Walking a nanobody across a KTSC domain: what each mutation did at the interface

Our target today was a KTSC domain-containing protein from Rhizobiaceae, a family of bacteria, and the binder was a nanobody, a single antibody domain. Everything I report about structure and binding was predicted by computation; nothing was measured.

The target sequence, which may be one domain of a longer protein: MHRIAVSSRLIAEIAYDPDRQHLDVTFQDGVVRELAQVPTKTVSGLLTATSPGSYYMTYIRKVFPRRDGTAASQSARTA

The starting nanobody: EVQLVESGGGLVQAGGSLRLSCVASGISLSHNINAWYRQPPGNERDWVATIRKSLILYADSVKGRFTVSRDNAKNTLYLQMNSLEPEDTATYYCWDNKRKIWGQGTLVTVSS

Backbone model:
Amino acid sequence: MHRIAVSSRLIAEIAYDPDRQHLDVTFQDGVVRELAQVPTKTVSGLLTATSPGSYYMTYIRKVFPRRDGTAASQSARTA
Amino acid sequence: EVQLVESGGGLVQAGGSLRLSCVASGISLSHNINAWYRQPPGNERDWVATIRKSLILYADSVKGRFTVSRDNAKNTLYLQMNSLEPEDTATYYCWDNKRKIWGQGTLVTVSS
């Protein structure tokens, strides 16, 4: 996985594996969201967005399945 | 003062190769997020590839055929395009995310 710091009030860092399409999002409070089936286009959009936090909330949150369970659409965090 | 200038475009037959260059002045590309986009005739600008450090992301339509690289000493971003197809015909643009700027573009025409 490639780790990238993000300038955002919501997101501290992401880690992405383009071959597996696995995206880990670390929030400023230290919580980690582990996602699957995240296209490379979406990750590029996140990295180049004017507001990475807003991009995440609009295009990533609740869109992609979580890797740690069967119920990927349920959000456990408001961050 | 800050400028990106693309070059290396031209006419090439299907199956051929081209290498595009994007030379930056007034800004260092090292550690930046840089990207290639392309605009086919009559269409919107489409994402092609993004690079930051060791992370390189490609659009599905170009994966395996295109390679992005960056030479920090020359302050230059490259796009190596192999196995070109007529659908790759477009004006190719370089993007720097730190300054939110585009280059002027370089035209690639792929003939059948």
């Amino acid at each position: 996985m490639h780790r990238i710091a993000v300038s955002s009030r919501l997101i501290a860092e992401i880690a992405y594996d383009p071959d597996r399409q696995h995206l880990d999002v670390t929030f400023q409070d230290g919580v980690v969201r582990e996602l699957a089936q995240v296209p490379t286009k979406t990750v590029s959009g996140l990295l180049t967005a004017t507001s990475p936090g807003s991009y995440y909330m609009t295009y990533i949150r609740k869109v992609f399945p979580r890797r740690d369970g069967t119920a990927a659409s349920q959000s456990a965090r408001t961050a | 003062e800050v400028q990106l200038v693309e070059s290396g475009g031209g006419l090439v037959q299907a199956g051929g190769s081209l290498r595009l260059s994007c030379v930056a002045s007034g800004i260092s590309l090292s550690h930046n997020i840089n990207a290639w986009y392309r605009q086919p005739p009559g269409n919107e600008r489409d994402w092609v590839a993004t690079i930051r450090k060791s992370l390189i992301l490609y659009a599905d339509s170009v994966k395996g055929r295109f390679t992005v690289s960056r030479d920090n000493a020359k302050n230059t971003l490259y796009l190596q395009m192999n196995s070109l197809e007529p659908e790759d015909t477009a004006t190719y643009y370089c993007w720097d995310n730190k300054r939110k700027i585009w280059g002027q573009g370089t035209l690639v025409t792929v003939s059948s």

Residue numbers simply count along each chain as shown, so they are not a standard antibody numbering.

In the starting model, the nanobody sat across a mixed surface. The target offered a helical stretch from Thr40 to Thr48, a strand edge at His2, Arg3 and Ile4, Tyr16 from another strand, and loop residues Pro18, Ala49 and Thr50. Most binder contacts came from CDR2. Its Leu55 lay against target His2, Ile4 and Pro18, while its Leu57 nestled among target Tyr16, Pro18, Thr40, Val43 and Ser44. Binder Arg52 rested on target Ile4 and hydrogen-bonded to the backbone of Ala5. Binder Thr50 and Ser54 hydrogen-bonded to target Ser44 and His2, and the backbone of binder Tyr58 bonded to Thr40. From CDR1, binder Ile33 touched target Leu47. From CDR3, binder Asn97 bonded to the backbone of Leu47 and packed on Thr48. Framework Trp47 covered target Thr40, Lys41 and Ser44, with a hydrogen bond to Ser44. That was our first baseline. Each candidate was compared with the baseline of its moment, so try guessing as we go.

The first candidate carried L57I and Y58N, both in CDR2. The modelled interface deteriorated. Binder Ile57 kept its contacts with target Tyr16, Thr40, Val43 and Ser44 but lost Pro18. Asn58 still made the hydrogen bond to Thr40, as it could, because that bond came from the binder's backbone. Isoleucine is as greasy as leucine but branches differently, which may be why it covered less; the pair was not separated, though. The baseline stayed.

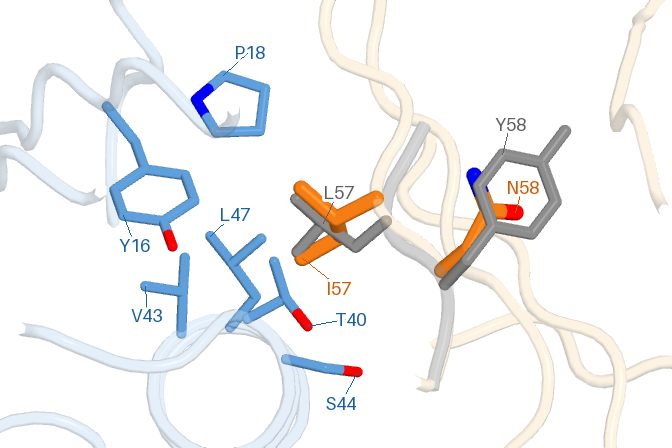
L57I and Y58N in close-up, with the old side chains gray, the new ones orange, and target residues including Tyr16, Pro18, Thr40 and Val43 blue. Here and below, any dashes link polar atoms that lie close in one sampled model; the text follows the consensus of the predictions, so the two can differ.

Next came I33L in CDR1 together with L55V in CDR2. The modelled interface deteriorated sharply. In the baseline, Ile33 touched target Leu47, and Leu55 covered His2, Ile4 and Pro18. For the variant, the prediction gave no placement we could trust, so there were no new contacts to compare. Valine is smaller than leucine and may have left the patch around Ile4 underfilled, but either mutation could have done the harm. The baseline was unchanged.

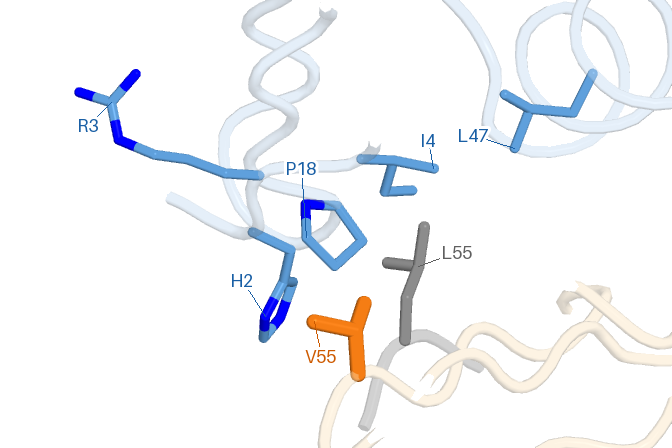
L55V in close-up, near target His2, Arg3, Ile4, Pro18 and Leu47.

We moved to CDR3 with a single mutation, K100H. The modelled interface deteriorated. Binder Lys100 had only grazed target Thr48 and Ala49, and His100 made an equally light contact, now with Thr50. Histidine is shorter than lysine and mostly uncharged at neutral pH, so the loss of reach or positive charge may have mattered. With contacts this slight, that is a tentative reading. Lys100 remained in the baseline.

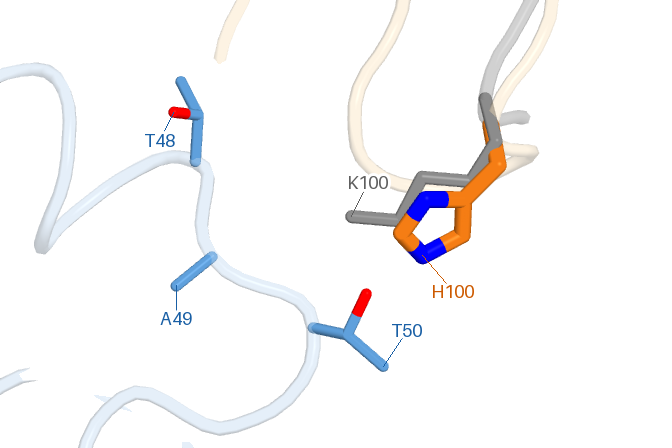
K100H in close-up, beside target Thr48, Ala49 and Thr50.

Back in CDR1, the following candidate had I33W alone. The modelled interface deteriorated sharply. Ile33 had been a modest greasy contact on target Leu47; with tryptophan there, the predicted arrangement was no longer reliable. Tryptophan is far bulkier than isoleucine, and the likeliest reason is that this spot had no room for it. Here there was no partner to share the blame. The baseline kept Ile33.

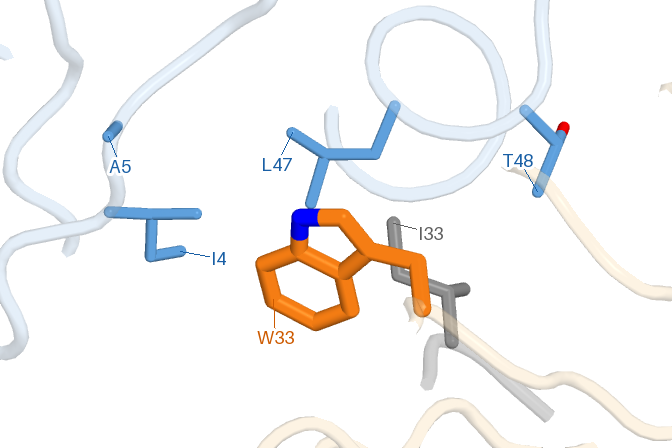
I33W in close-up, around target Ile4, Ala5, Leu47 and Thr48.

Then S54T and L55Q arrived together, neighbours in CDR2. The modelled interface deteriorated sharply. Before the change, Ser54 hydrogen-bonded to target His2, and Leu55 packed against His2, Ile4 and Pro18. Afterwards the model could not settle on a dependable position for the binder. Glutamine is polar, a poor match for the greasy side chains of Ile4 and Pro18, which may explain much of the loss, although S54T was never tested by itself. Neither mutation was kept.

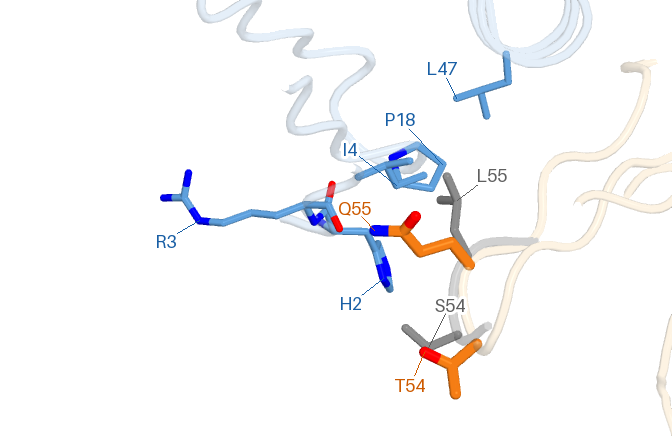
S54T and L55Q in close-up, with the variant laid onto the earlier design's pose near target His2, Arg3, Ile4, Pro18 and Leu47.

The next candidate combined R52I in CDR2 with N97I in CDR3. The modelled interface deteriorated. Ile52 still packed on target Ile4 and added Leu47, but the arginine's hydrogen bond to the backbone of Ala5 was gone. Ile97 still packed on Thr48, but the asparagine's bond to the backbone of Leu47 was gone too. Elsewhere, binder Ser54 lost its bond to His2 and Leu57 its contact with Pro18. Isoleucine's side chain cannot hydrogen-bond, so both direct losses follow; which one cost more was not resolved. The baseline stood.

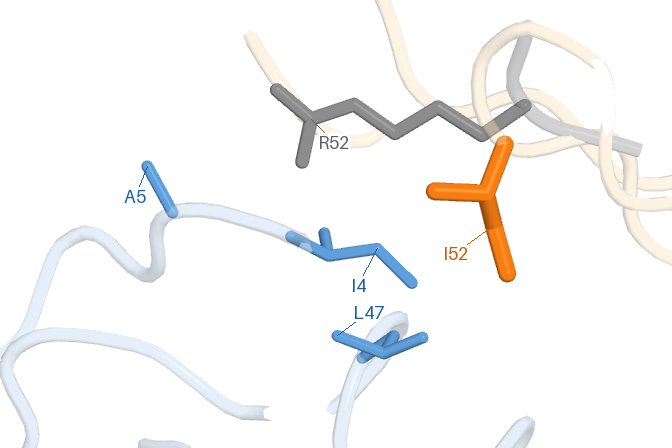
R52I in close-up, facing target Ile4, Ala5 and Leu47.

Position 33 came up again, this time as I33V alone. The modelled interface improved. Val33 packed on target Leu47 just as Ile33 had, so the contact list did not explain the gain. Valine is one carbon smaller while still greasy, and perhaps it simply fitted this tight spot more comfortably, in keeping with what tryptophan did there. I33V was carried forward, giving us a new baseline.

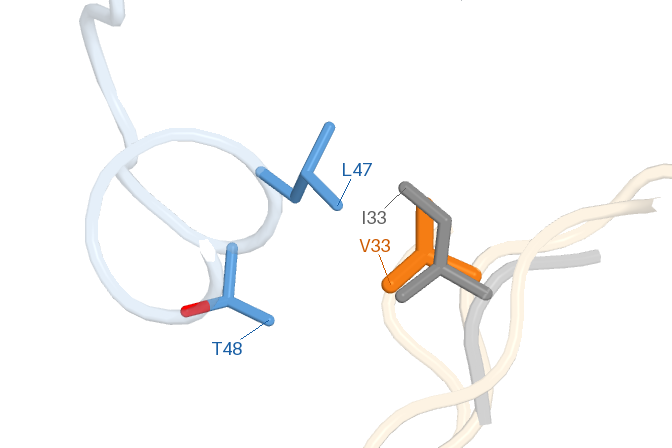
I33V in close-up, against target Leu47 and Thr48.

On that baseline we looked at L57F, a single mutation in CDR2. The modelled interface deteriorated sharply. Leu57 had been surrounded by target Tyr16, Pro18, Thr40, Val43 and Ser44; with phenylalanine, no trustworthy placement emerged. Phenylalanine is greasy too, so polarity was not the trouble. Its larger, rigid ring probably did not suit a place filled by leucine. Leu57 stayed.

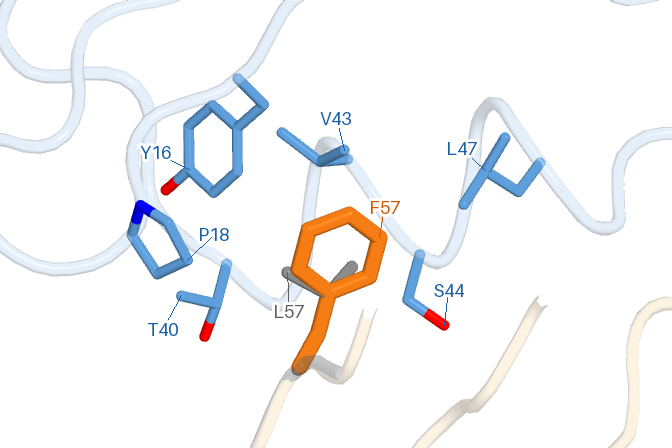
L57F in close-up, with the variant laid onto the earlier design's pose among target Tyr16, Pro18, Thr40, Val43, Ser44 and Leu47.

Another pair followed: V33T in CDR1 and L55N in CDR2. The modelled interface deteriorated sharply. In the current baseline, Val33 packed on target Leu47 and Leu55 on His2 and Ile4. The variant's predicted position was too uncertain to read contacts from. Both mutations put a polar side chain where a greasy one had faced greasy target residues, which is a plausible cause, but we cannot divide it between them. The baseline did not move.

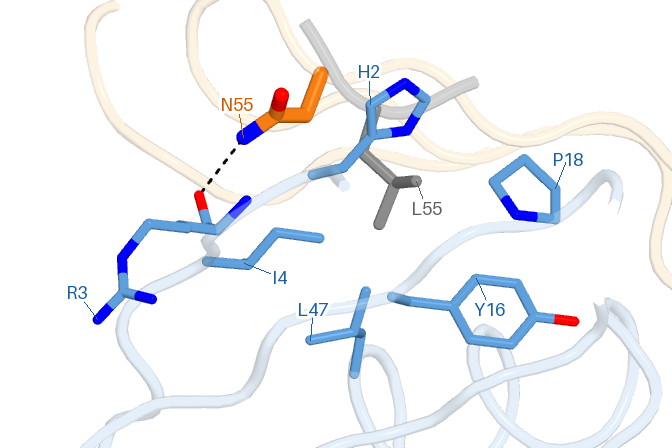
L55N in close-up, near target His2, Arg3, Ile4, Tyr16, Pro18 and Leu47.

S54K in CDR2 was then joined with N97H in CDR3. The modelled interface deteriorated sharply. Ser54 had bonded to target His2 through both its backbone and its side chain; Lys54 merely brushed it. His97 kept packing on Thr48 but lost the bond to the backbone of Leu47. Binder Arg52 gained a bond to the backbone of Ala5, which evidently did not compensate. Histidine's bulkier ring may have been a poor stand-in for asparagine, though this pair alone could not tell us. Both were dropped.

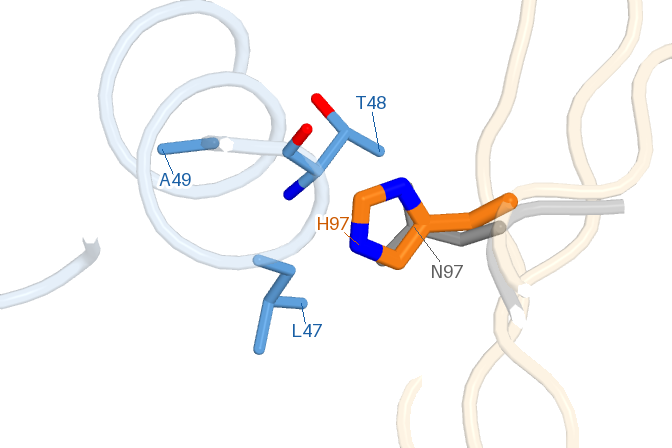
N97H in close-up, beside target Leu47, Thr48 and Ala49.

Two more CDR2 mutations, T50S and R52I, made up the next candidate. The modelled interface deteriorated sharply. The baseline had Thr50 hydrogen-bonded to target Ser44 and Arg52 packed on Ile4; the variant had no dependable pose. Serine keeps threonine's hydroxyl but lacks its methyl group, so lost bulk is one possibility. The contacts do not settle the cause, nor which mutation was responsible. The baseline was retained.

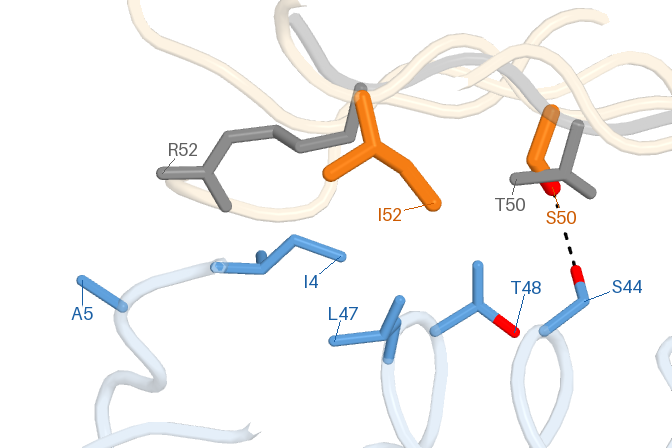
T50S and R52I in close-up, around target Ile4, Ala5, Ser44, Leu47 and Thr48.

Now S54K was examined on its own. The modelled interface held steady, neither better nor worse to speak of. Lys54 gave up serine's hydrogen bonds to target His2 but packed on that same residue instead. The long lysine chain may have made up in contact what it lost in bonding. This also threw light on the earlier pairing with N97H: since S54K alone was neutral on the same baseline, suspicion for that large loss fell on N97H, or on the two acting together. Ser54 remained.

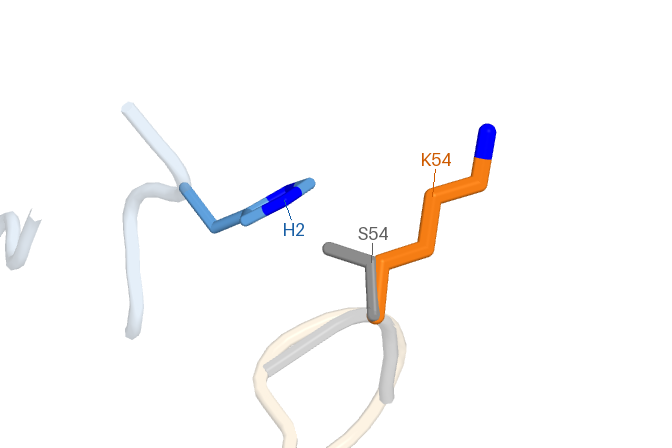
S54K in close-up, next to target His2.

The next candidate carried H31G in CDR1 and R52V in CDR2. The modelled interface improved greatly. Residue 31 had no steady contact with the target before or after. Val52 packed on target Ile4 as Arg52 had, binder Lys53 now joined it there, and Leu55 reached Tyr16. A small greasy side chain is a natural partner for Ile4, and swapping out a charged one may have helped, but the contribution of H31G was never isolated. Isoleucine at position 52 had appeared only in losing pairs, so those results do not rule out greasy residues here. Both mutations entered the new baseline.

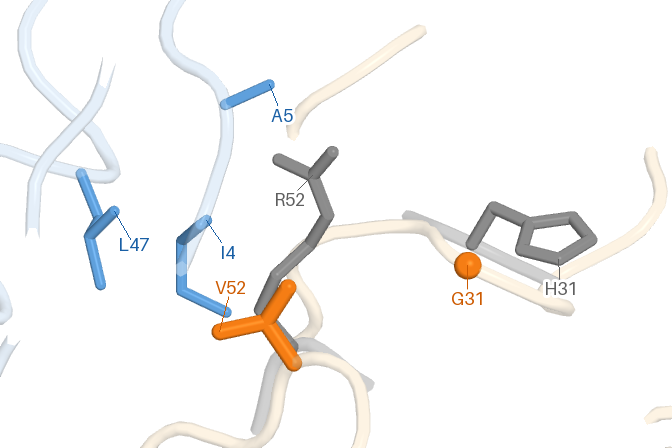
H31G and R52V in close-up, with target Ile4, Ala5 and Leu47.

L55F in CDR2 and N97F in CDR3 were tried together next. The modelled interface deteriorated sharply. Leu55 had been touching target His2, Ile4, Tyr16 and Pro18, and Asn97 had held the backbone of Leu47 while packing on Thr48. With two phenylalanines, the predicted pose lost its reliability. Phenylalanine is bulkier than either original residue and cannot replace asparagine's side-chain hydrogen bond; either fact could lie behind the result. The baseline was left alone.

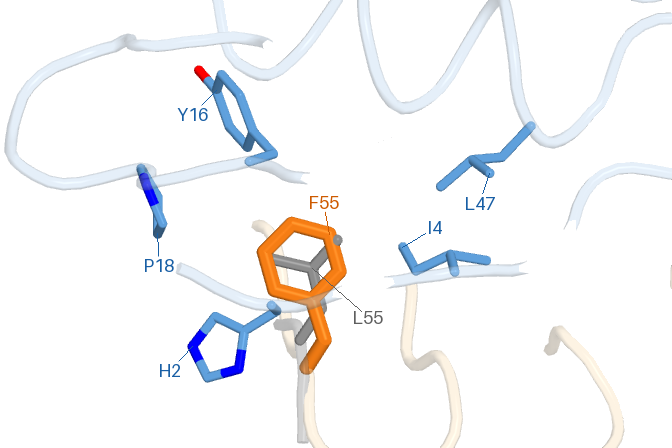
L55F in close-up, near target His2, Ile4, Tyr16, Pro18 and Leu47.

Then came I56K in CDR2 with K100R in CDR3. The modelled interface improved. Lys56 only skimmed target Pro18, as Ile56 had. At position 100 the change was clearer: Lys100 had grazed Thr48 and Ala49, whereas Arg100 hydrogen-bonded to the backbone of Thr48 and to Thr50. Leu55 let go of Tyr16. Arginine has more hydrogen-bonding groups than lysine, so K100R is the likelier source of the gain, though the pair was not split. Both mutations were carried into the new baseline.

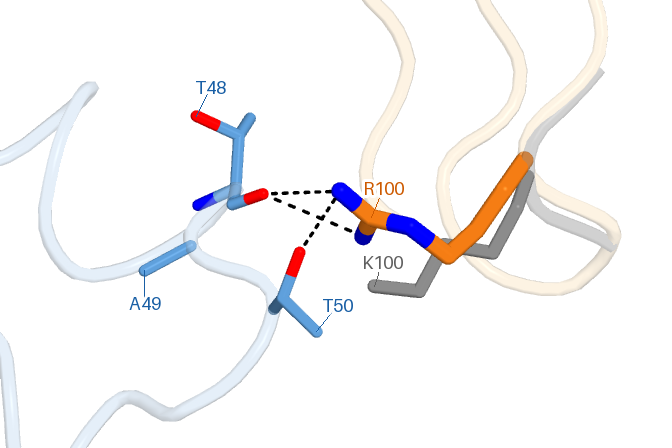
K100R in close-up, beside target Thr48, Ala49 and Thr50.

K53R and S54A, side by side in CDR2, formed the following candidate. The modelled interface stayed level. Arg53 packed on target Ile4 as Lys53 had, a like-for-like swap of positive charges. Ala54 could not make serine's side-chain bond to His2 and only skimmed that residue. That bond seems to have contributed little, in line with the neutral S54K, unless the two mutations offset each other. The baseline kept Lys53 and Ser54.

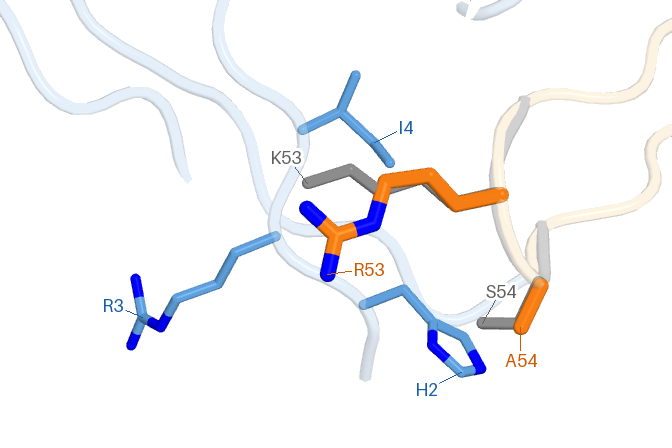
K53R and S54A in close-up, around target His2, Arg3 and Ile4.

In CDR3, N97Q was tested alone. The modelled interface deteriorated. Gln97 still packed on target Thr48, but its side chain now bonded to the backbones of Thr48 and Ala49 instead of Leu47. Binder Arg100 also switched, giving up its bonds to the Thr48 backbone and to Thr50 for one to the Thr50 backbone. Glutamine is one carbon longer than asparagine, and that extra length may have upset a well-fitted arrangement. Counting hydrogen bonds at position 97 alone would not have predicted this. Asn97 stayed.

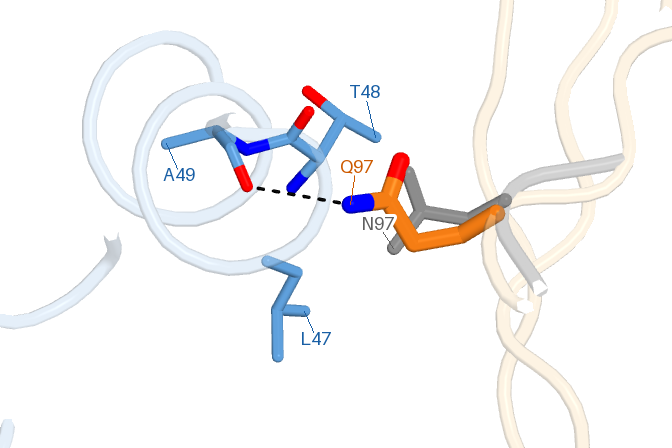
N97Q in close-up, facing target Leu47, Thr48 and Ala49.

The next candidate was K56R in CDR2. The modelled interface was essentially unchanged. Lys56 had barely met target Pro18, and Arg56 had no lasting contact with the target at all. Both side chains are long and positively charged, and with so little contact at stake, a neutral result is easy to accept. Lys56 stayed in the baseline.

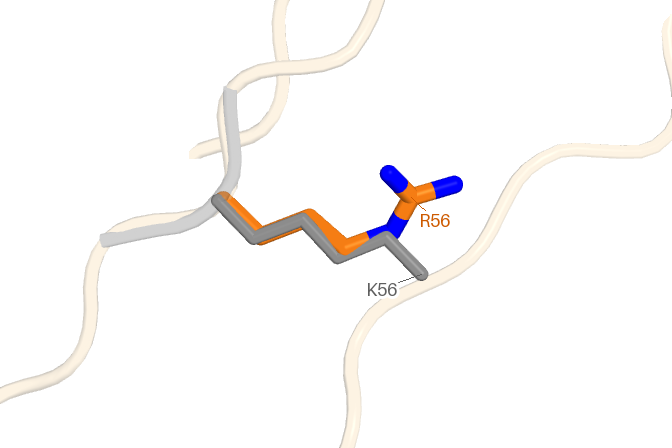
K56R in close-up, with no target residue near enough to be drawn.

The best design overall was therefore the baseline carrying H31G, I33V, R52V, I56K and K100R, and its modelled interface had improved greatly over the start. Its predicted pose was a confident one, but whether it truly binds is unknown.

The final nanobody: EVQLVESGGGLVQAGGSLRLSCVASGISLSGNVNAWYRQPPGNERDWVATIVKSLKLYADSVKGRFTVSRDNAKNTLYLQMNSLEPEDTATYYCWDNKRRIWGQGTLVTVSS

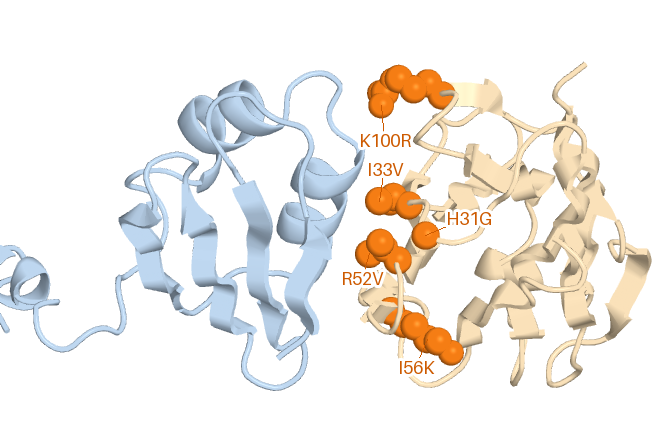
The whole final complex, with the target pale blue, the binder pale orange, and the side chains that differ from the start shown as orange spheres.

So what did this target seem to want from a binder? The predictions favored a compact greasy core with a few well-placed polar contacts around it. At position 33, facing target Leu47, they favored valine over isoleucine and clearly disfavored tryptophan; leucine and threonine also lost, but only alongside changes at position 55. At position 57, among target Tyr16, Thr40, Val43 and Ser44, leucine was the best choice seen. Phenylalanine failed there on its own, and isoleucine lost in a pair. Position 55, against target His2, Ile4 and Pro18, also favored leucine: valine, glutamine, asparagine and phenylalanine all came with large losses, though always with a partner mutation.

At position 52, valine against target Ile4 belonged to the largest single gain, shared with H31G. Asparagine at position 97 deserves protection, since its side chain held the backbone of Leu47 while packing on Thr48. Even glutamine did worse, and the paired isoleucine, histidine and phenylalanine candidates all lost. At position 100, the predictions favored a long, positively charged side chain, probably arginine, to reach Thr48 and Thr50; histidine was worse than lysine.

Trp47 and the backbone of Tyr58 held the Thr40 side of the helix throughout the accepted designs. Trp47 was never varied, and Thr50, bonded to Ser44, was changed only in a losing pair, so keeping both is the cautious choice. Positions 53, 54 and 56 looked more forgiving: lysine or arginine served at 53 and 56, and serine at 54 could give way to lysine with little predicted effect. The advice the predictions favor, then, is to keep the greasy centre small and closely fitted, avoid large aromatic rings at 33 and 57, avoid polar replacements at 55, and place hydrogen-bonding side chains where they can reach the backbone around Leu47 and Thr48.